The starting design is a helical minibinder of 90 residues, modelled against a nucleotidyltransferase substrate binding protein of the HI0074 family.

Target: MESKDVRWEQRFSNFNKALLKLSEAVDRIRKDFPIDEDGKIDTDQFLDDILKEGLIQRFEYTHELAWNVMKDFLSNAGNTGIYGSKDATREAFASGLIGSGELWMDMIKSRNKTSHTYNEETADEIFLKIMNQYISEFILFQEKMEKLKSQN

Starting design: QNPASAAALLEELREYLKRTGVMTAEDFDELVENGDYLDLAAYLLYYYEDLLEDLGDPNDEDVQEAERKYRAFLEEFGITEEDVEEFINR

Predicted complex (target, then binder):
């Protein structure tokens, strides 16, 4: 068994680094693209393929770390036997680690679509979801886990 | 099992699971070092099932690859599908 420095806290440190890099990309894109009154990116503009792929890769890595943080936290709390991101998401929602099971399930679907066979239409859709929906969920998850980490 | 065949398959799976985001290379190496092959089988099965559910097409190249990797692992290490189901439901 791990010491006081539990496995989920170590993985959470890496998640924080990944989320920082993703957030920096999101902020940079927001400066370069018009944002409507609802805070949404306009879908009609041409998107640089390198920019899209870079953002998606950062999302994929950030999500990978997030669900493994969920798995490690739940395992440390006695819920062992989580072997997939959907199980981790269900248990995380049931445990109050995340507020939107539906949106986190959508992240899994998006990640599965980008693994190694995706097209430009799929990439555009996922890019907009990252910018308009997913980034906020990662930040909420970060805030929740920071609170839990500080409670010991 | 043939040690060279097993080692080659494990290296292939290491790269596959890293590339697909199922686990890090470090987590993979830990499972292999500990001999946790039923845990590995469970990770492969769940990824295959999740991918099939999300993509909805058993003929999709990614779905077929996930199934092939799972079955090749079971065959190489002498694990039955019943072994995996009992392990998951323990």
């Amino acid at each position: 068994m791990e010491s006081k420095d539990v496995r989920w806290e170590q993985r959470f440190s890496n998640f924080n680094k990944a989320l920082l890099k993703l957030s920096e990309a999101v902020d940079r894109i927001r400066k370069d693209f018009p944002i409507d009154e609802d805070g949404k990116i306009d879908t009609d503009q041409f998107l640089d393929d390198i920019l899209k792929e870079g953002l998606i890769q950062r999302f994929e890595y950030t999500h990978e770390l997030a669900w493994n943080v969920m798995k490690d936290f739940l395992s440390n709390a006695g819920n062992t036997g989580i072997y997939g991101s959907k199980d981790a998401t269900r248990e995380a929602f049931a445990s109050g680690l995340i507020g939107s099971g539906e949106l986190w399930m959508d992240m899994i679907k998006s990640r599965n679509k980008t693994s190694h066979t995706y097209n430009e239409e799929t990439a555009d859709e996922i890019f907009l979801k990252i910018m308009n929906q997913y980034i906020s969920e990662f930040i909420l998850f970060q805030e929740k886990m920071e609170k839990l980490k500080s409670q010991n | 099992q043939n040690p060279a065949s097993a080692a080659a398959l494990l290296e292939e799976l290491r790269e596959y699971l890293k590339r697909t985001g199922v686990m890090t290379a470090e987590d993979f190496d830990e499972l292999v070092e500990n001999g946790d092959y039923l845990d590995l089988a469970a990770y492969l099965l769940y990824y295959y099932e999740d991918l099939l559910e999300d993509l909805g097409d058993p003929n999709d190249e990614d779905v077929q690859e996930a199934e092939r990797k799972y079955r090749a692992f079971l065959e190489e290490f002498g694990i039955t599908e019943e072994d995996v189901e009992e392990f998951i439901n323990r």

The binder's third helix supplies much of the interface, running from target Y83 past K86 to N112 and K113. Acidic residues on its second helix pair with target R7 and R11, and its C-terminal end also meets Y83. All structures and binding changes here are computed, with none measured at the bench. Each variant is compared with its parent, the best design so far.

What does E86A do in the binder's fifth helix?

Prediction: Computed binding is essentially unchanged. Neither glutamate nor alanine keeps a steady contact with the target, which probably explains why the charge matters little. The parent stays.

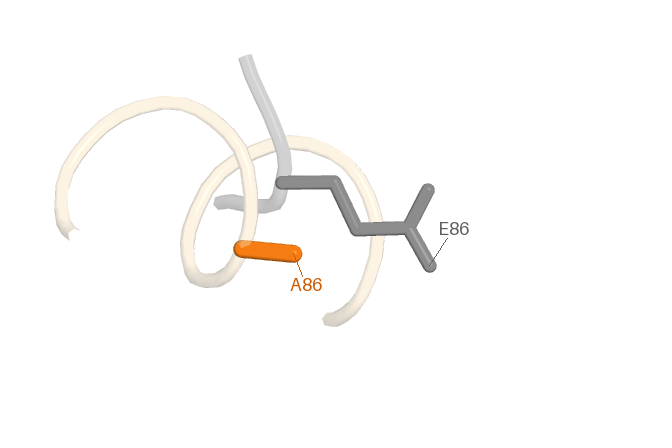
E86A, with the old side chain gray and the new one orange; target residues, blue in other close-ups, are too distant to be drawn. Each close-up shows one of several predicted models, with close polar atoms joined by dashes; some don't hold up in repeat predictions, and the text doesn't count them.

How does its neighbor respond to F87W?

Prediction: Predicted affinity stays about level, and the substitution is not kept. Phenylalanine rests against target Y83, whereas tryptophan hydrogen-bonds to it, apparently an even trade.

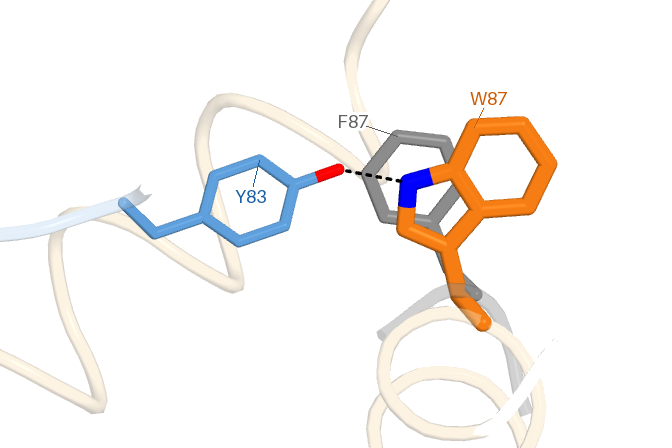
F87W beside target Y83.

What if D39R reverses a charge on the third helix?

Prediction: Computed binding goes down sharply. Aspartate both packs against target Y83 and hydrogen-bonds to it. Arginine keeps the packing but bonds to the backbone of target T80 instead. A long, positive side chain seems to suit this spot less than a short acid.

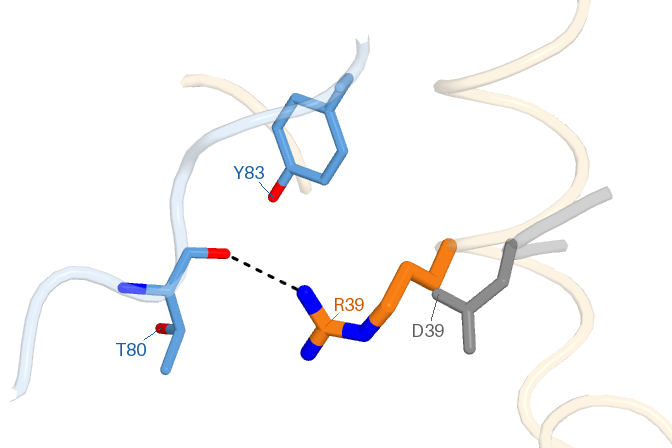
D39R with target T80 and Y83.

Farther along that helix, what comes of L55F?

Prediction: Predicted binding is reduced. Leucine lies against target N112 and K113, while phenylalanine meets N112 and H116. Binder D54 also loses its packing against target K109, suggesting that the larger ring disturbs the local fit.

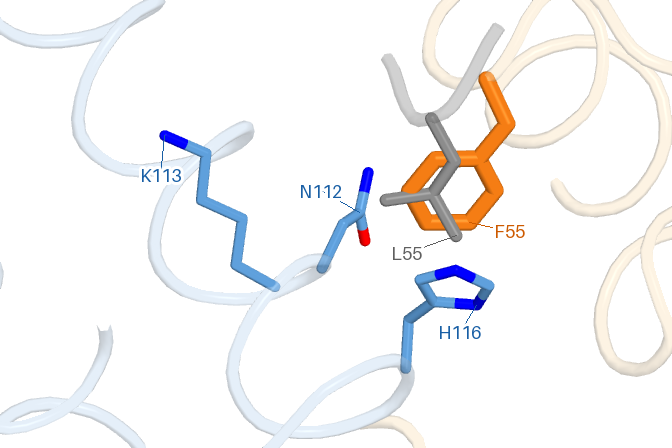
L55F among target N112, K113 and H116.

What happens with T24P, in the loop before the second helix?

Prediction: The substitution is computed to be favorable, and this variant becomes the parent. Threonine only grazes target R11 and E64; proline grazes these and N68. Such faint contacts explain little, though proline may help by restricting the loop's backbone.

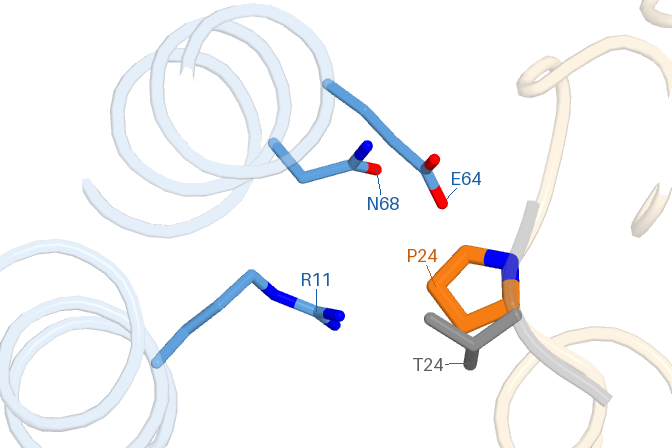
T24P near target R11, E64 and N68.

How does the second helix take D27A?

Prediction: Predicted affinity is far lower. In the parent, the aspartate forms salt bridges with target R11 and K71. Alanine can form neither, and the variant cannot be placed reliably on the target, so these charge pairs plausibly anchor the binder.

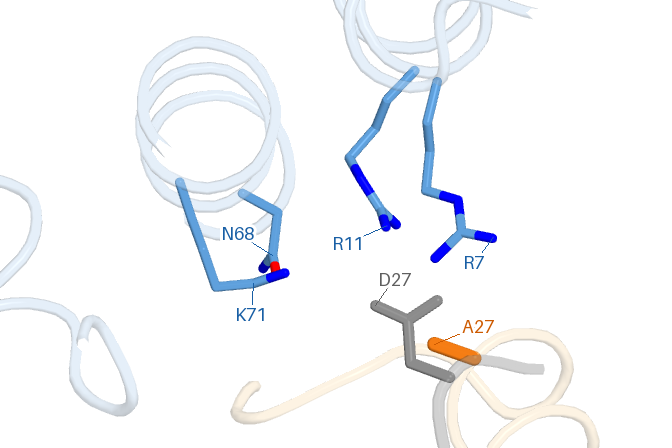
D27A with target R7, R11, N68 and K71.

What is the effect of D62H in the fourth helix?

Prediction: Computed binding goes down. A hydrogen bond to target H116 gives way to packing. Binder L51 and L55 also gain contact with H116, while binder R90 loses its hydrogen bond to target Y83. The added packing apparently fails to repay the lost polar contacts.

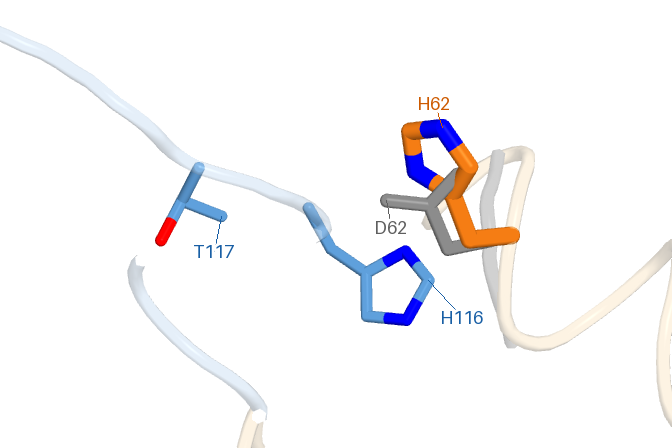
D62H beside target H116 and T117.

What follows when D54E lengthens an acid on the third helix?

Prediction: The change is computed to be strongly unfavorable. Glutamate retains the salt bridge to target K86 and the packing against K109, but touches N112 without aspartate's hydrogen bond. Two other hydrogen bonds vanish, from the binder's T20 backbone to target R111 and from binder R90 to target Y83. One extra methylene may be enough to shift how the binder sits.

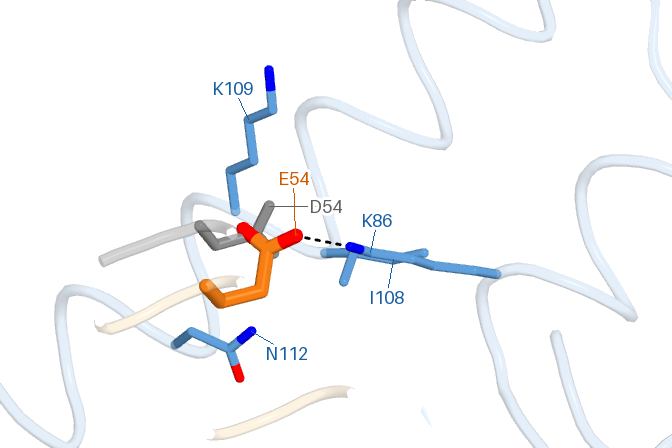
D54E among target K86, I108, K109 and N112.

Back in the loop, what does V22A bring?

Prediction: Predicted binding is improved, and V22A joins T24P in the parent. Valine and alanine alike merely brush target W67, so the benefit is probably indirect. Binder P24 now packs against target N68, and binder E26 forms a salt bridge with target R11. The gain comes even though binder D27 nears the like-charged target D72 and binder D39 stops packing against Y83.

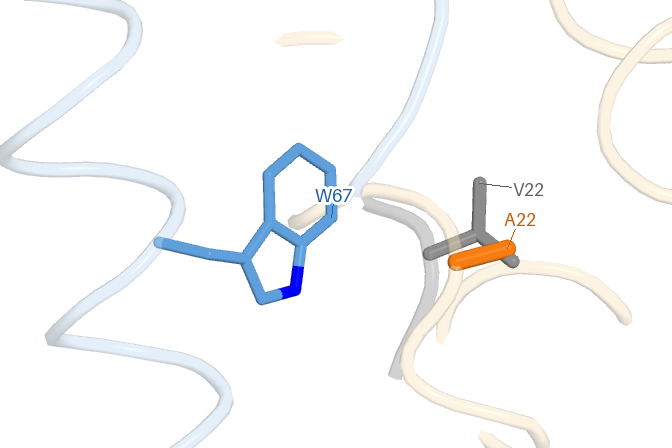
V22A beside target W67.

How does P24H compare with the proline it replaces?

Prediction: Computed binding drops steeply. Proline packs against target N68, whereas histidine packs against E64 and N68 and hydrogen-bonds to both, as well as to R11. These richer contacts do not explain the loss. With threonine also behind proline, loop shape may matter more here than hydrogen bonding.

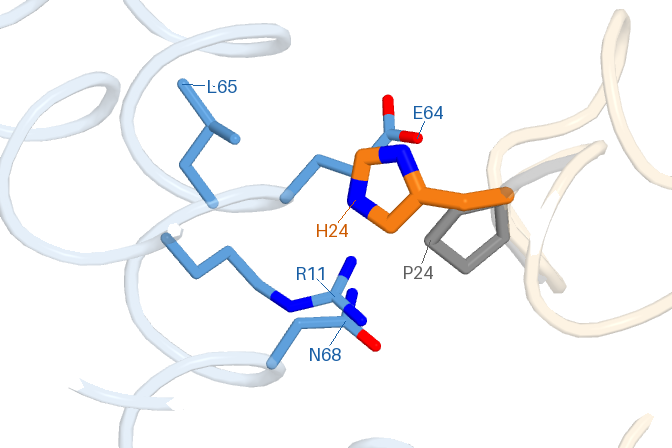
P24H with target R11, E64, L65 and N68.

What about D50Y, on the third helix?

Prediction: Predicted binding is greatly reduced. Aspartate lies against target K86, where its negative charge likely complements the lysine. The tyrosine variant has no dependable modelled arrangement, so crowding and loss of charge remain only possible causes.

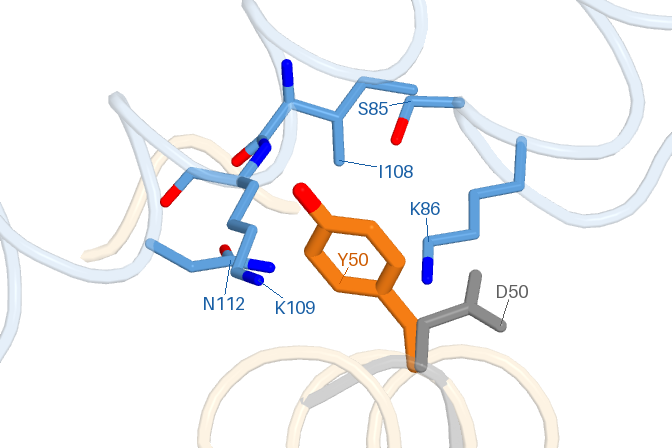
D50Y laid onto the parent's pose, with target S85, K86, I108, K109 and N112.

What does F87D do to the fifth helix's contribution?

Prediction: Predicted affinity is much lower. Aspartate scarcely reaches target Y83, against which phenylalanine packs. Binder D39 and I88 pick up contacts with Y83, evidently without compensating. Since tryptophan is tolerated, the position appears to favor a large aromatic side chain.

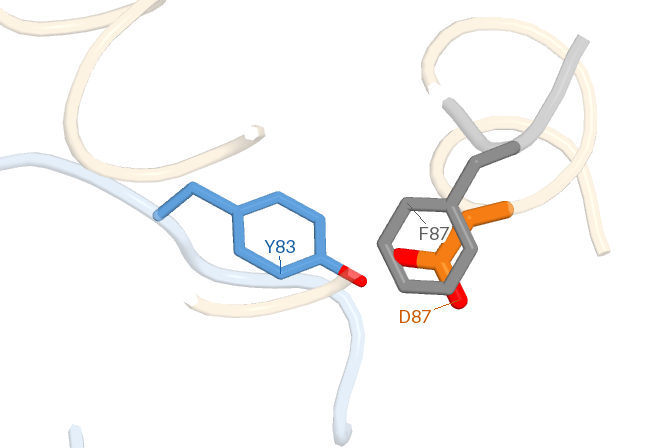
F87D beside target Y83.

How does the second helix fare with D27Y?

Prediction: This substitution is computed to be highly unfavorable. Tyrosine lies against target R11, N68 and K71 and hydrogen-bonds to D72, removing a like-charge pairing. However, the salt bridges to target R7, R11 and K71 are gone. Together with D27A, this points to negative charge as the feature that counts.

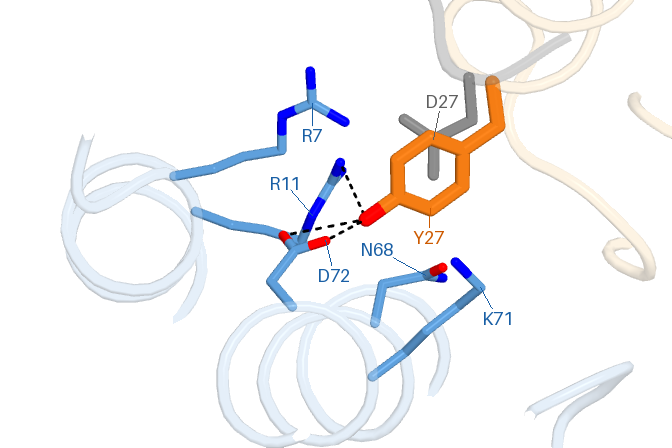
D27Y among target R7, R11, N68, K71 and D72.

What results from Y46R on the third helix?

Prediction: Computed binding goes up, and the substitution is carried forward. Like tyrosine, arginine packs against target Y83 and D87, but it adds a salt bridge to that aspartate. Binder I88 also gains packing against Y83. These additions seem to outweigh the nearby positive charge of target R90.

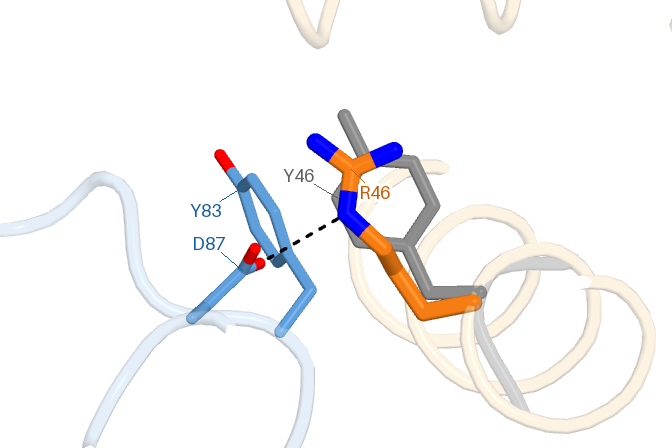
Y46R with target Y83 and D87.

What changes when E26D shortens an acid on the second helix?

Prediction: Predicted binding is about the same, so the parent is retained. In this parent the glutamate only skims target R11, and aspartate makes no lasting contact, so there appears to be little to lose.

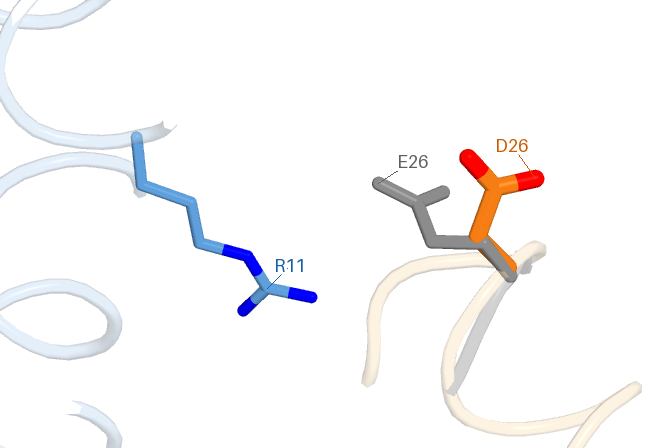
E26D near target R11.

The best design overall combines V22A, T24P and Y46R. Its predicted binding is far better than that of the starting design, and its interface is modelled with confidence.

Final design: QNPASAAALLEELREYLKRTGAMPAEDFDELVENGDYLDLAAYLLRYYEDLLEDLGDPNDEDVQEAERKYRAFLEEFGITEEDVEEFINR

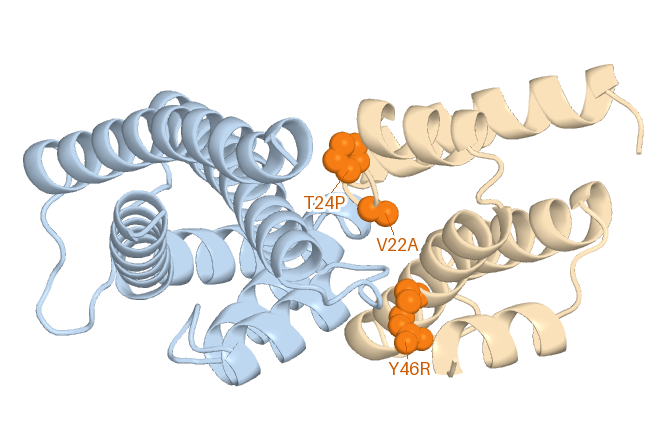
The final complex, with the target pale blue, the binder pale orange and the side chains that differ from the start as orange spheres.

What does this target want from a binder?

The predictions favor acids facing the target's basic patches. Binder D27 pairs with target R7, R11 and K71, supported by binder E30 at R7. Binder D50, E53 and D54 gather around target K86, and at position 54 the shorter aspartate, which also hydrogen-bonds to target N112, is preferred. Nearby, binder L55 and D62 suit the surface around target H116 better than the rings tried in their place.

Around target Y83, the modelled interface relies on packing from binder A42, Y43 and I88, an aromatic residue at binder position 87, and an arginine at 46 that also pairs with target D87. In the binder's loop, the predictions favor a small alanine at 22 and proline at 24, while positions 26 and 86 tolerate the substitutions tried.

The binder changes to avoid, by these predictions, are removing the charge at 27, lengthening the acid at 54, and placing arginine at 39, tyrosine at 50, aspartate at 87 or histidine at 24, even where the new side chain makes more contacts.